Designing an antibody against a VapC45 PIN-like domain

The VapC45 PIN-like domain-containing protein from Sphaerotilaceae poses a mixed chemical problem. The site combines a partly hydrophobic helix with loops bearing charged side chains and exposed backbone. A binder has to cover the greasy surface while replacing the hydrogen bonds that nearby polar groups make with water.

Target sequence: MALNLKFLFDNNLSPHLAAGMAEFSKTDVRVAQVVHLRSRFAANTPDEIWLPALATEGGWSIISCDQFKKTTAERELVRRHGLCVFVLDKQWAGKPFWEMSANFVTWWPTILGVAELTSKAAYRVPYKRQGQKTLEQIRA

Starting antibody Fv: VH: QVQLQESGPGLVKPSETLSLTCTVSGFSISGNSLHWVRQAPGKGLEWLGVILYDAFVLYNTPFTSRLTISVDTSKNQFSLKLSSVTAADTAVYYCARSLYSLLAHWGQGTLVTVSS VL: EIVLTQSPDFQSVTPKEKVTITCRASQSVSNHLHWYQQKPDQSPKLLIKHASQLLSGIPSRFSGSGSGTDFTLTINSLEAEDAATYYCQQFYEIPATFGQGTKLEIK

Modelled complex:
Amino acid sequence: MALNLKFLFDNNLSPHLAAGMAEFSKTDVRVAQVVHLRSRFAANTPDEIWLPALATEGGWSIISCDQFKKTTAERELVRRHGLCVFVLDKQWAGKPFWEMSANFVTWWPTILGVAELTSKAAYRVPYKRQGQKTLEQIRA
Amino acid sequence: QVQLQESGPGLVKPSETLSLTCTVSGFSISGNSLHWVRQAPGKGLEWLGVILYDAFVLYNTPFTSRLTISVDTSKNQFSLKLSSVTAADTAVYYCARSLYSLLAHWGQGTLVTVSS
Amino acid sequence: EIVLTQSPDFQSVTPKEKVTITCRASQSVSNHLHWYQQKPDQSPKLLIKHASQLLSGIPSRFSGSGSGTDFTLTINSLEAEDAATYYCQQFYEIPATFGQGTKLEIK
């Protein structure tokens, strides 16, 4: 059973992390794409354009920073569309690239497991993986 | 051949902890997402939660404070503990294996009665 | 949470009749709605995945249709062995939810 999971890293995250995860994901037949927002859309593309575009394609999950809590309009767009969103909490901010990237890799199996299971989800991802048994669901 | 089998006490006293084990065969518990679902007598099906193959658990919201799902990979088993039970927790309890979003393989179910 | 409402709750049917069961979701689930059959004293059995895709080994008299919020399970020419309770289920979002069930009995 081939699954066509696709992941998009938003503008607040490193395109280098996205490219690294894309390369690692070639070892997993469930993952079709891992991209950074700017490789797919122009930097100033409004959420109202790229969110529905991804929802129409289906199978997309978004990796984002704490920005998804900002406006009612942005939250409504995510809520209306069948997307998985994984929001890295504010404790990820300010970490050196290698430390943050190594820590993100430890979360990848969980992110992939949720994205495989369901089409629409919003979860906050804490920085430390150790000691965590569950994820905090974000209300739309 | 894929098989799941629930086991545990059929009677639990109110306020105590309901404890069940699902033994699986025909596949390794590692690399699979495994669920608990229950069905109160004469009622519909209620999803309780899932343990992902990395042992990470997602619970249905009403159960987050009372429910623990865990795995023992050496025994190819996963388990359910539900604390502070009441008569409302009387149900047939099923373990199930998902393929993507589908609950494709189910155990036979085990009735647990919560009664004095 | 997505609520699935089935109709009817119960139906007494004559063999060889066409039976239609509906499932309405409180929000769109796209085509991510699945149908299960549960015979008395048995666990549920997956019949149809993704609204309309019949699983291997399921008789062709079963079919499903719909997308978004409105879905239908159809049994063309009911057989006695089809007496069971039928559930729709979504896992489009967490938590997974089931319809309340539709019980079919033979007249």

All structures and binding effects here are model predictions, so experiments could show something different. Numbering is sequential along each chain, and antibody residues are marked heavy or light. Each variant is made from, and compared with, the template, the best design so far.

Q: What do heavy L52N and heavy Y53E do to the starting design?

A: They are predicted to weaken binding greatly. Heavy L52 lay against target G113 and L117, and heavy Y53 against target P109. Polar replacements may cover this helix poorly, but the variant has no reliable modelled pose to confirm that.

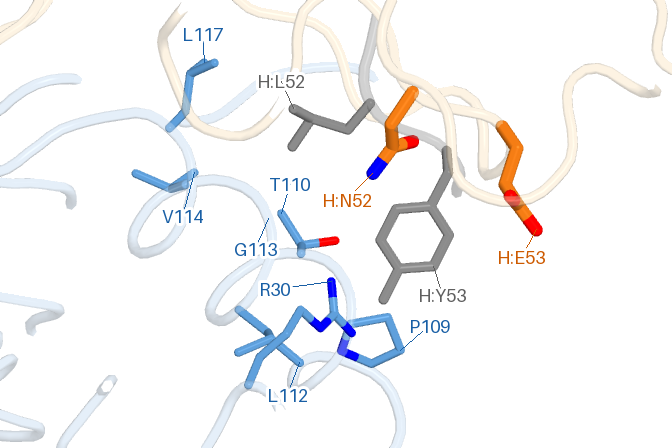
Heavy L52N and Y53E are laid onto the template's pose near target P109, G113 and L117, with old side chains gray, new ones orange and target residues blue. Here and below, any dashes link polar atoms that lie close in one sampled model; a bond that most other predictions lack is treated as absent in the text.

Q: How about heavy D54R, heavy L99Y and light Y92D?

A: This variant underperforms badly in silico and cannot be placed with confidence. Heavy D54 formed a salt bridge with target R129, which arginine would probably repel. Light Y92 rested on target G82, S119 and K120, while heavy L99 had no stable contact. The three effects cannot be separated.

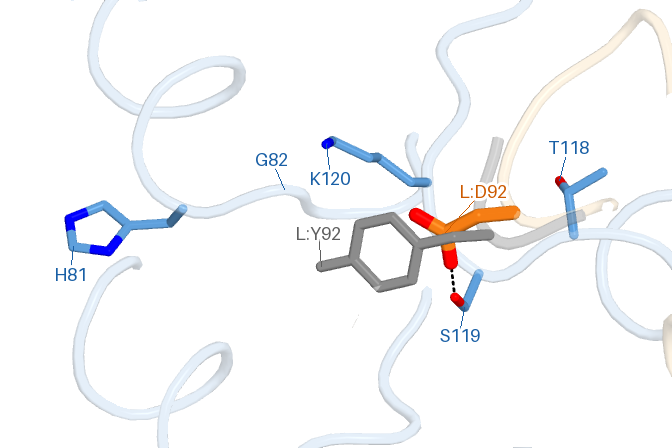
Light Y92D is shown beside target G82, S119 and K120.

Q: What follows from heavy Y53N, heavy D54F and light F91R?

A: Predicted binding is much weaker, and the pose is uncertain. Phenylalanine cannot reproduce the side-chain bonds from heavy D54 to target T110 and R129. Light F91R also puts a charge where a ring covered target L117, another plausible cost.

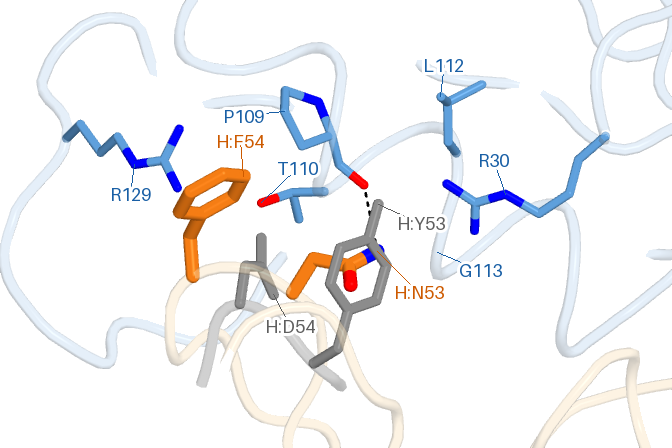
Heavy Y53N and D54F appear with target P109, T110 and R129.

Q: How do heavy V50I, heavy Y100D and light F91W fare?

A: They sharply underperform in silico, with no dependable pose. Heavy V50 and light F91 both touched target L117, so enlarging both may crowd it. Heavy Y100D also brings an acid toward target E116.

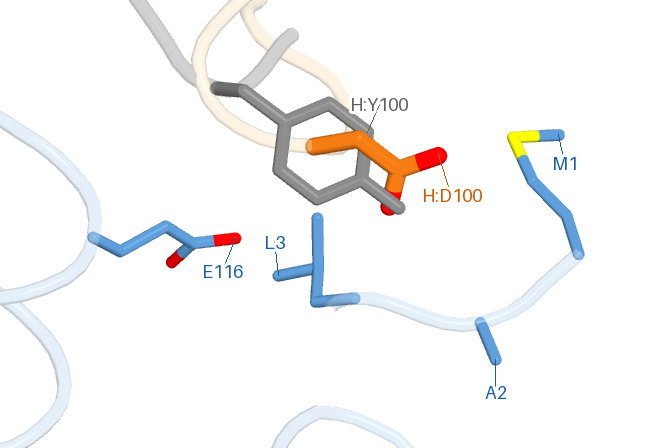
Heavy Y100D is drawn with target M1, L3 and E116.

Q: What happens with heavy V57A and light L55I?

A: The pair is predicted to strengthen binding, and both mutations enter the template. Heavy A57 keeps valine's hydrogen bonds to target K133 and T134, since these use its backbone. Light position 55 has no lasting contact before or after, and light Y92 loses its packing against target G82. These contacts do not explain the gain.

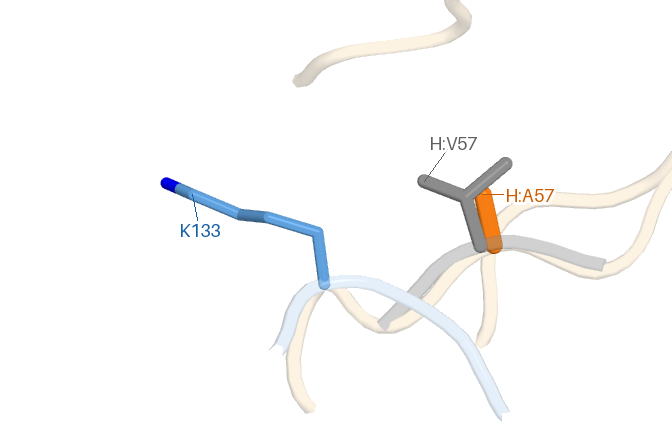
Heavy V57A is shown next to target K133.

Q: What is the effect of heavy L58G, heavy Y100L and light F91S?

A: Binding is predicted to weaken severely, and no trustworthy pose emerges. Heavy L58 covered target Y123, light F91 covered target L117, and heavy Y100 met target A2, L3 and E116. Shrinking all three probably gives up too much hydrophobic contact.

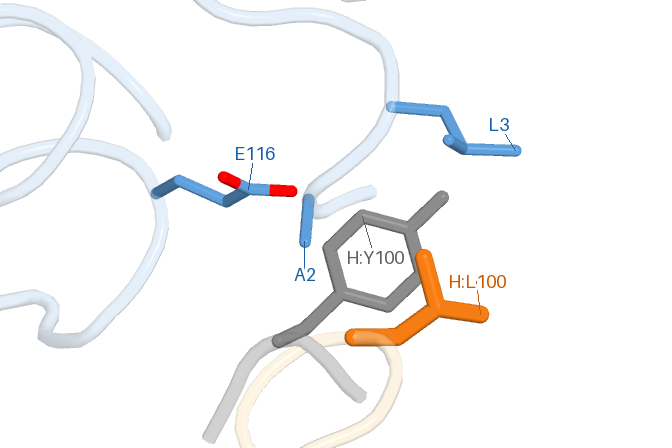
Heavy Y100L is laid onto the template's pose near target A2, L3 and E116.

Q: Where do heavy L34S and light S30R lead?

A: This variant outperforms the template in silico and replaces it. Light R30 grazes target A55 and G82, where serine made no stable contact. Heavy position 34 stays out of contact, yet heavy Y59, T64 and L67 now engage target K133. The heavy chain may have settled differently, though neither mutation can be credited alone.

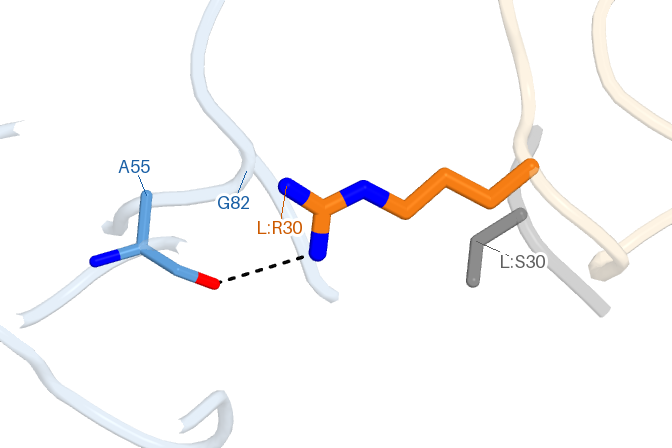
Light S30R appears beside target A55 and G82.

Q: What comes of heavy S33T, heavy H35Y and heavy Y53I?

A: Together they are predicted to weaken binding markedly. In this template heavy Y53 lies against target R30 and hydrogen-bonds to target E116, whereas isoleucine only brushes that arginine. Heavy Y35 still meets target L117, and heavy T33 now skims it. Light F91 loses its backbone bond to target T118, suggesting that the added bulk disturbs the fit.

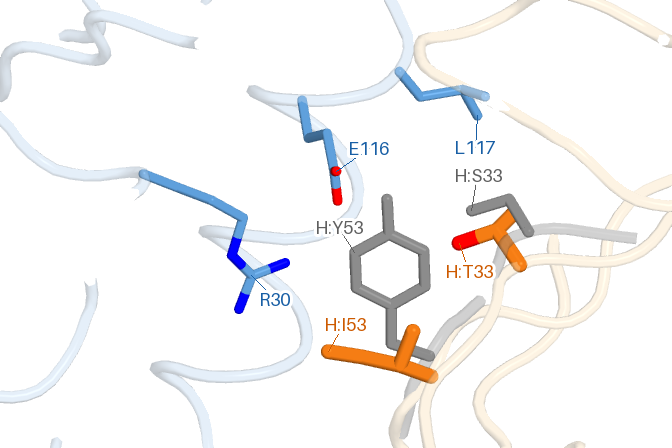
Heavy Y53I and S33T are shown with target R30, E116 and L117.

Q: How do heavy Y53M and heavy F56L compare?

A: Predicted binding is about unchanged, so the template stays. Heavy M53 gives up the bond to target E116, while heavy L56 still fits among target W107, T110 and L135. Heavy A57 regains a backbone bond to target K133 that this template lacks, perhaps offsetting the losses. Neither ring seems essential.

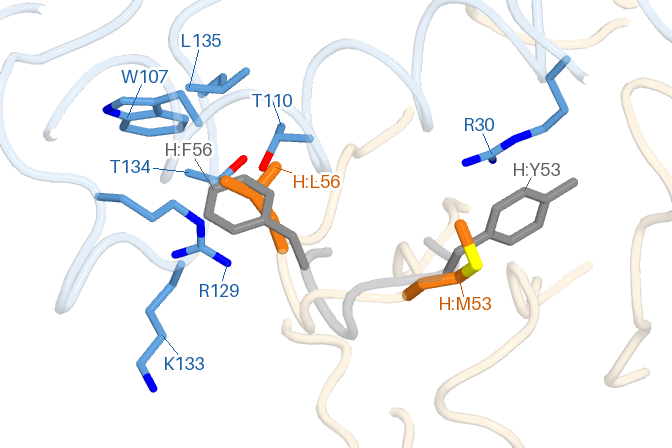
Heavy F56L and Y53M are drawn among target R30, W107, T110 and L135.

Q: What about heavy F56H with heavy L58S?

A: The variant underperforms by a wide margin in silico, and its placement is unresolved. Heavy F56 and L58 together covered target W107, Y123 and L135. Since leucine was tolerated at heavy position 56, the likely trouble is polarity or lost packing at one or both sites.

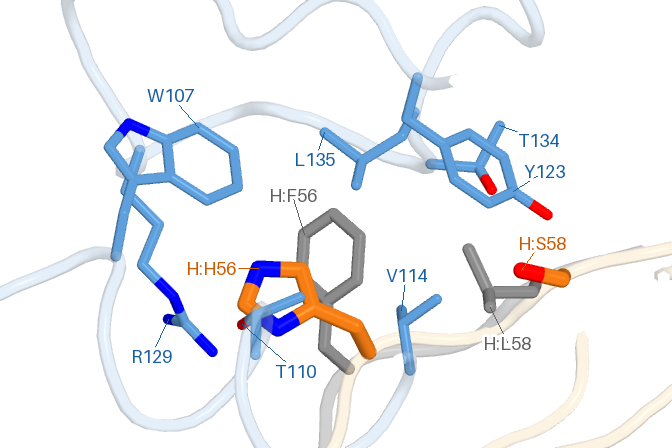
Heavy F56H and L58S are laid onto the template's pose near target W107, Y123 and L135.

Q: What do heavy S33H, heavy F56I and light I94M bring?

A: They are predicted to strengthen binding, and all three are carried forward. Unlike serine, heavy H33 reaches target G113 and hydrogen-bonds to target E116. Heavy I56 trades contact with target W107 and L135 for target R129 and K133. Light M94 gives up packing against target T118 and Y123 but bonds through its backbone to target T118 and K120. The new hydrogen bonds plausibly contribute, though no mutation is isolated.

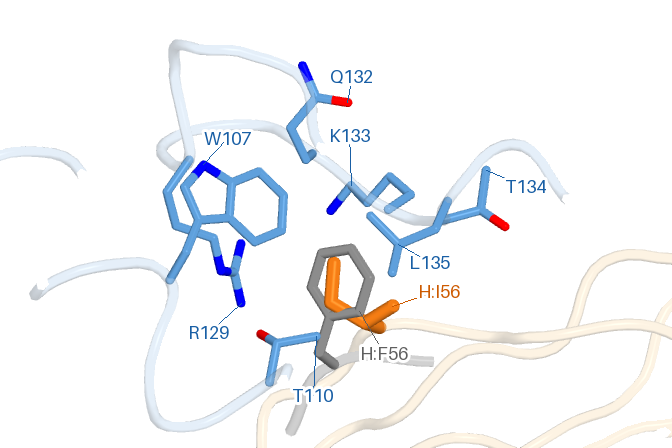
Heavy F56I is shown among target W107, T110, R129 and K133.

Q: How does the template respond to heavy Y53K and light F91L?

A: The variant roughly ties in silico and is not adopted. Heavy Y53 hydrogen-bonded to target R30, P109 and G113. Lysine instead forms a salt bridge with target E116 but sits near the positive target R30, so gains and costs may cancel. Light L91 preserves phenylalanine's contacts with target L117 and T118.

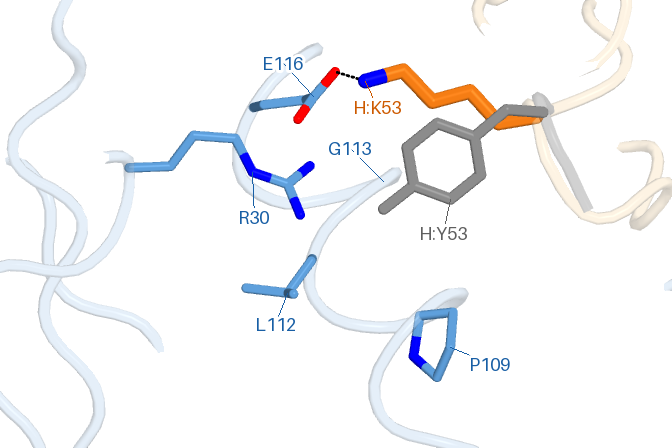
Heavy Y53K appears with target R30, P109 and E116.

Q: What results from heavy Y100G and light R30E?

A: Modelled binding holds about level, and the template is retained. Glycine loses the contact of heavy Y100 with target L3, and light E30 loses arginine's bonds to the backbone of target A55 and T56. These may be dispensable, or offset by new contacts such as heavy H33 against target L117.

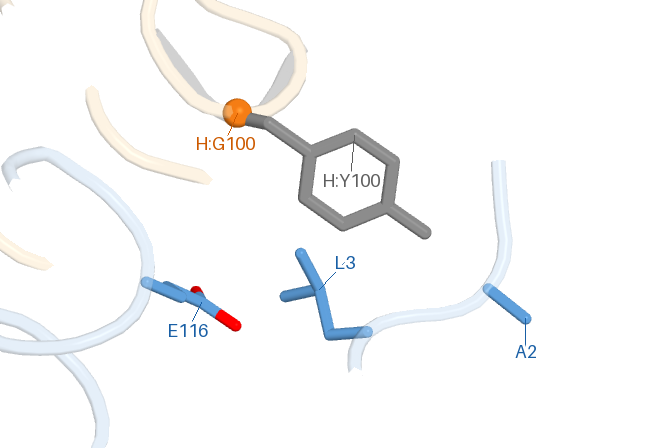
Heavy Y100G is drawn near target A2, L3 and E116.

Q: And heavy L52H with heavy Y100M?

A: This pair underperforms in silico. Heavy L52 lightly touched target T110, G113, V114 and L117, whereas histidine leans on target P109. Heavy M100 keeps contact with target L3 and adds target A2 and E116. However, hydrogen bonds from heavy H33 to target E116 and heavy Y53 to target R30 disappear, which may outweigh the new packing.

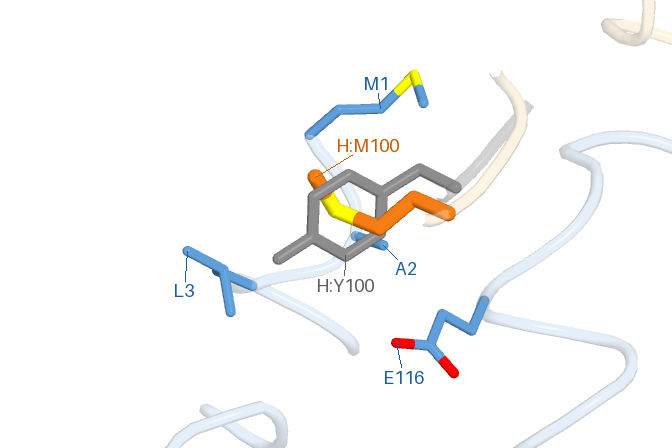
Heavy Y100M is shown beside target A2, L3 and E116.

Q: What happens on making heavy H33Y, heavy A57Q and light H32N?

A: A large weakening of binding is predicted. All three positions keep their contacts, and heavy Y33 adds target L117. Elsewhere, heavy H35, Y53 and I56 lose packing against target L117, R30 and Q132, respectively. Larger side chains may displace their neighbours, but the contacts hardly explain so large a drop.

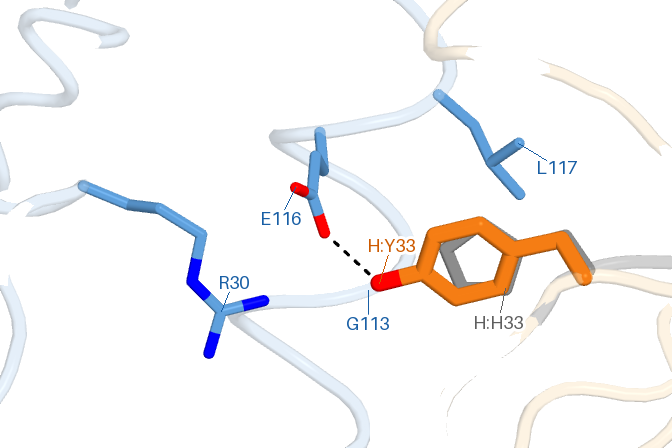
Heavy H33Y appears with target G113, E116 and L117.

Q: How do heavy Y53H, heavy Y100E and light M94G perform?

A: They underperform the template in silico. Heavy H53 holds target P109 but loses tyrosine's bonds to target R30 and G113. Heavy E100 still touches target L3. Light G94 no longer makes backbone bonds to target T118 and K120, possibly because glycine loosens the loop.

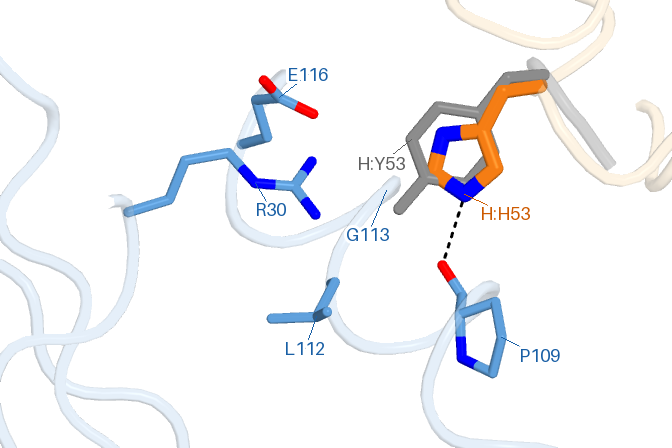
Heavy Y53H is drawn near target R30, P109 and G113.

Q: What do heavy D54Y and light Q27M do?

A: They are predicted to weaken binding. Heavy Y54 rests on target P109 but forfeits aspartate's hydrogen bonds to target T110 and salt bridge to target R129. Light position 27 only grazes target K120 either way, making the lost aspartate the likelier cause.

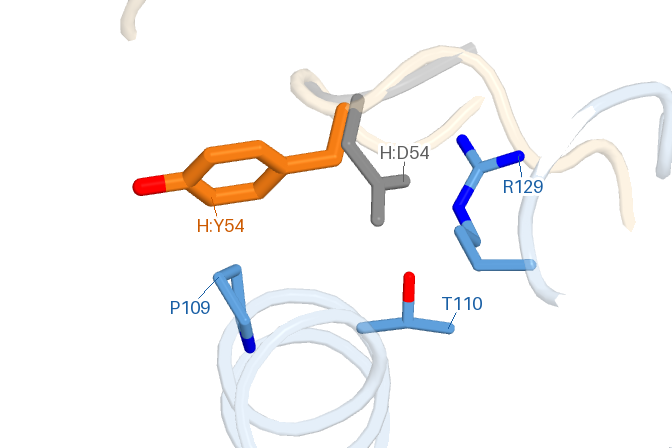
Heavy D54Y is shown with target P109, T110 and R129.

The best design carries heavy S33H, L34S, F56I and V57A with light S30R, L55I and I94M, and it far outperforms the start in silico.

Final sequence: VH: QVQLQESGPGLVKPSETLSLTCTVSGFSISGNHSHWVRQAPGKGLEWLGVILYDAIALYNTPFTSRLTISVDTSKNQFSLKLSSVTAADTAVYYCARSLYSLLAHWGQGTLVTVSS VL: EIVLTQSPDFQSVTPKEKVTITCRASQSVRNHLHWYQQKPDQSPKLLIKHASQLISGIPSRFSGSGSGTDFTLTINSLEAEDAATYYCQQFYEMPATFGQGTKLEIK

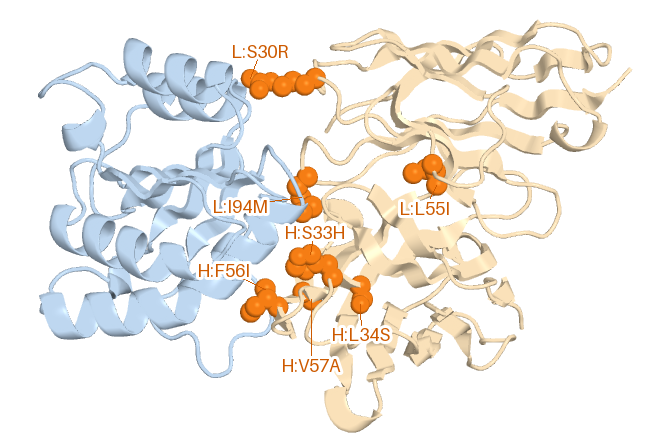
The whole final complex shows the target in pale blue and the binder in pale orange, with side chains that differ from the start as orange spheres.

The predictions favor a hydrophobic centre surrounded by well-matched polar groups. Target L117 is covered by heavy H35, heavy V50 and light F91, where leucine also appears acceptable. Heavy L58 covers target Y123 and L135, and heavy position 56 suits a nonpolar side chain, aromatic or not. Around these, the favored design pairs heavy D54 with target T110 and R129, heavy H33 with target E116, and light E93 with target K120. Backbone hydrogen bonds hold the target's loops through a small residue at heavy position 57 and through light positions 91, 92 and 94.

Heavy positions 53 and 100 and light position 30 seem to tolerate some change. Since every mutation came with others, the cautions are inferences. The predictions argue against replacing heavy D54, putting polar residues at heavy positions 52, 56 and 58 or light position 91, introducing glycine at heavy position 58 or light position 94, and crowding target L117 with larger rings.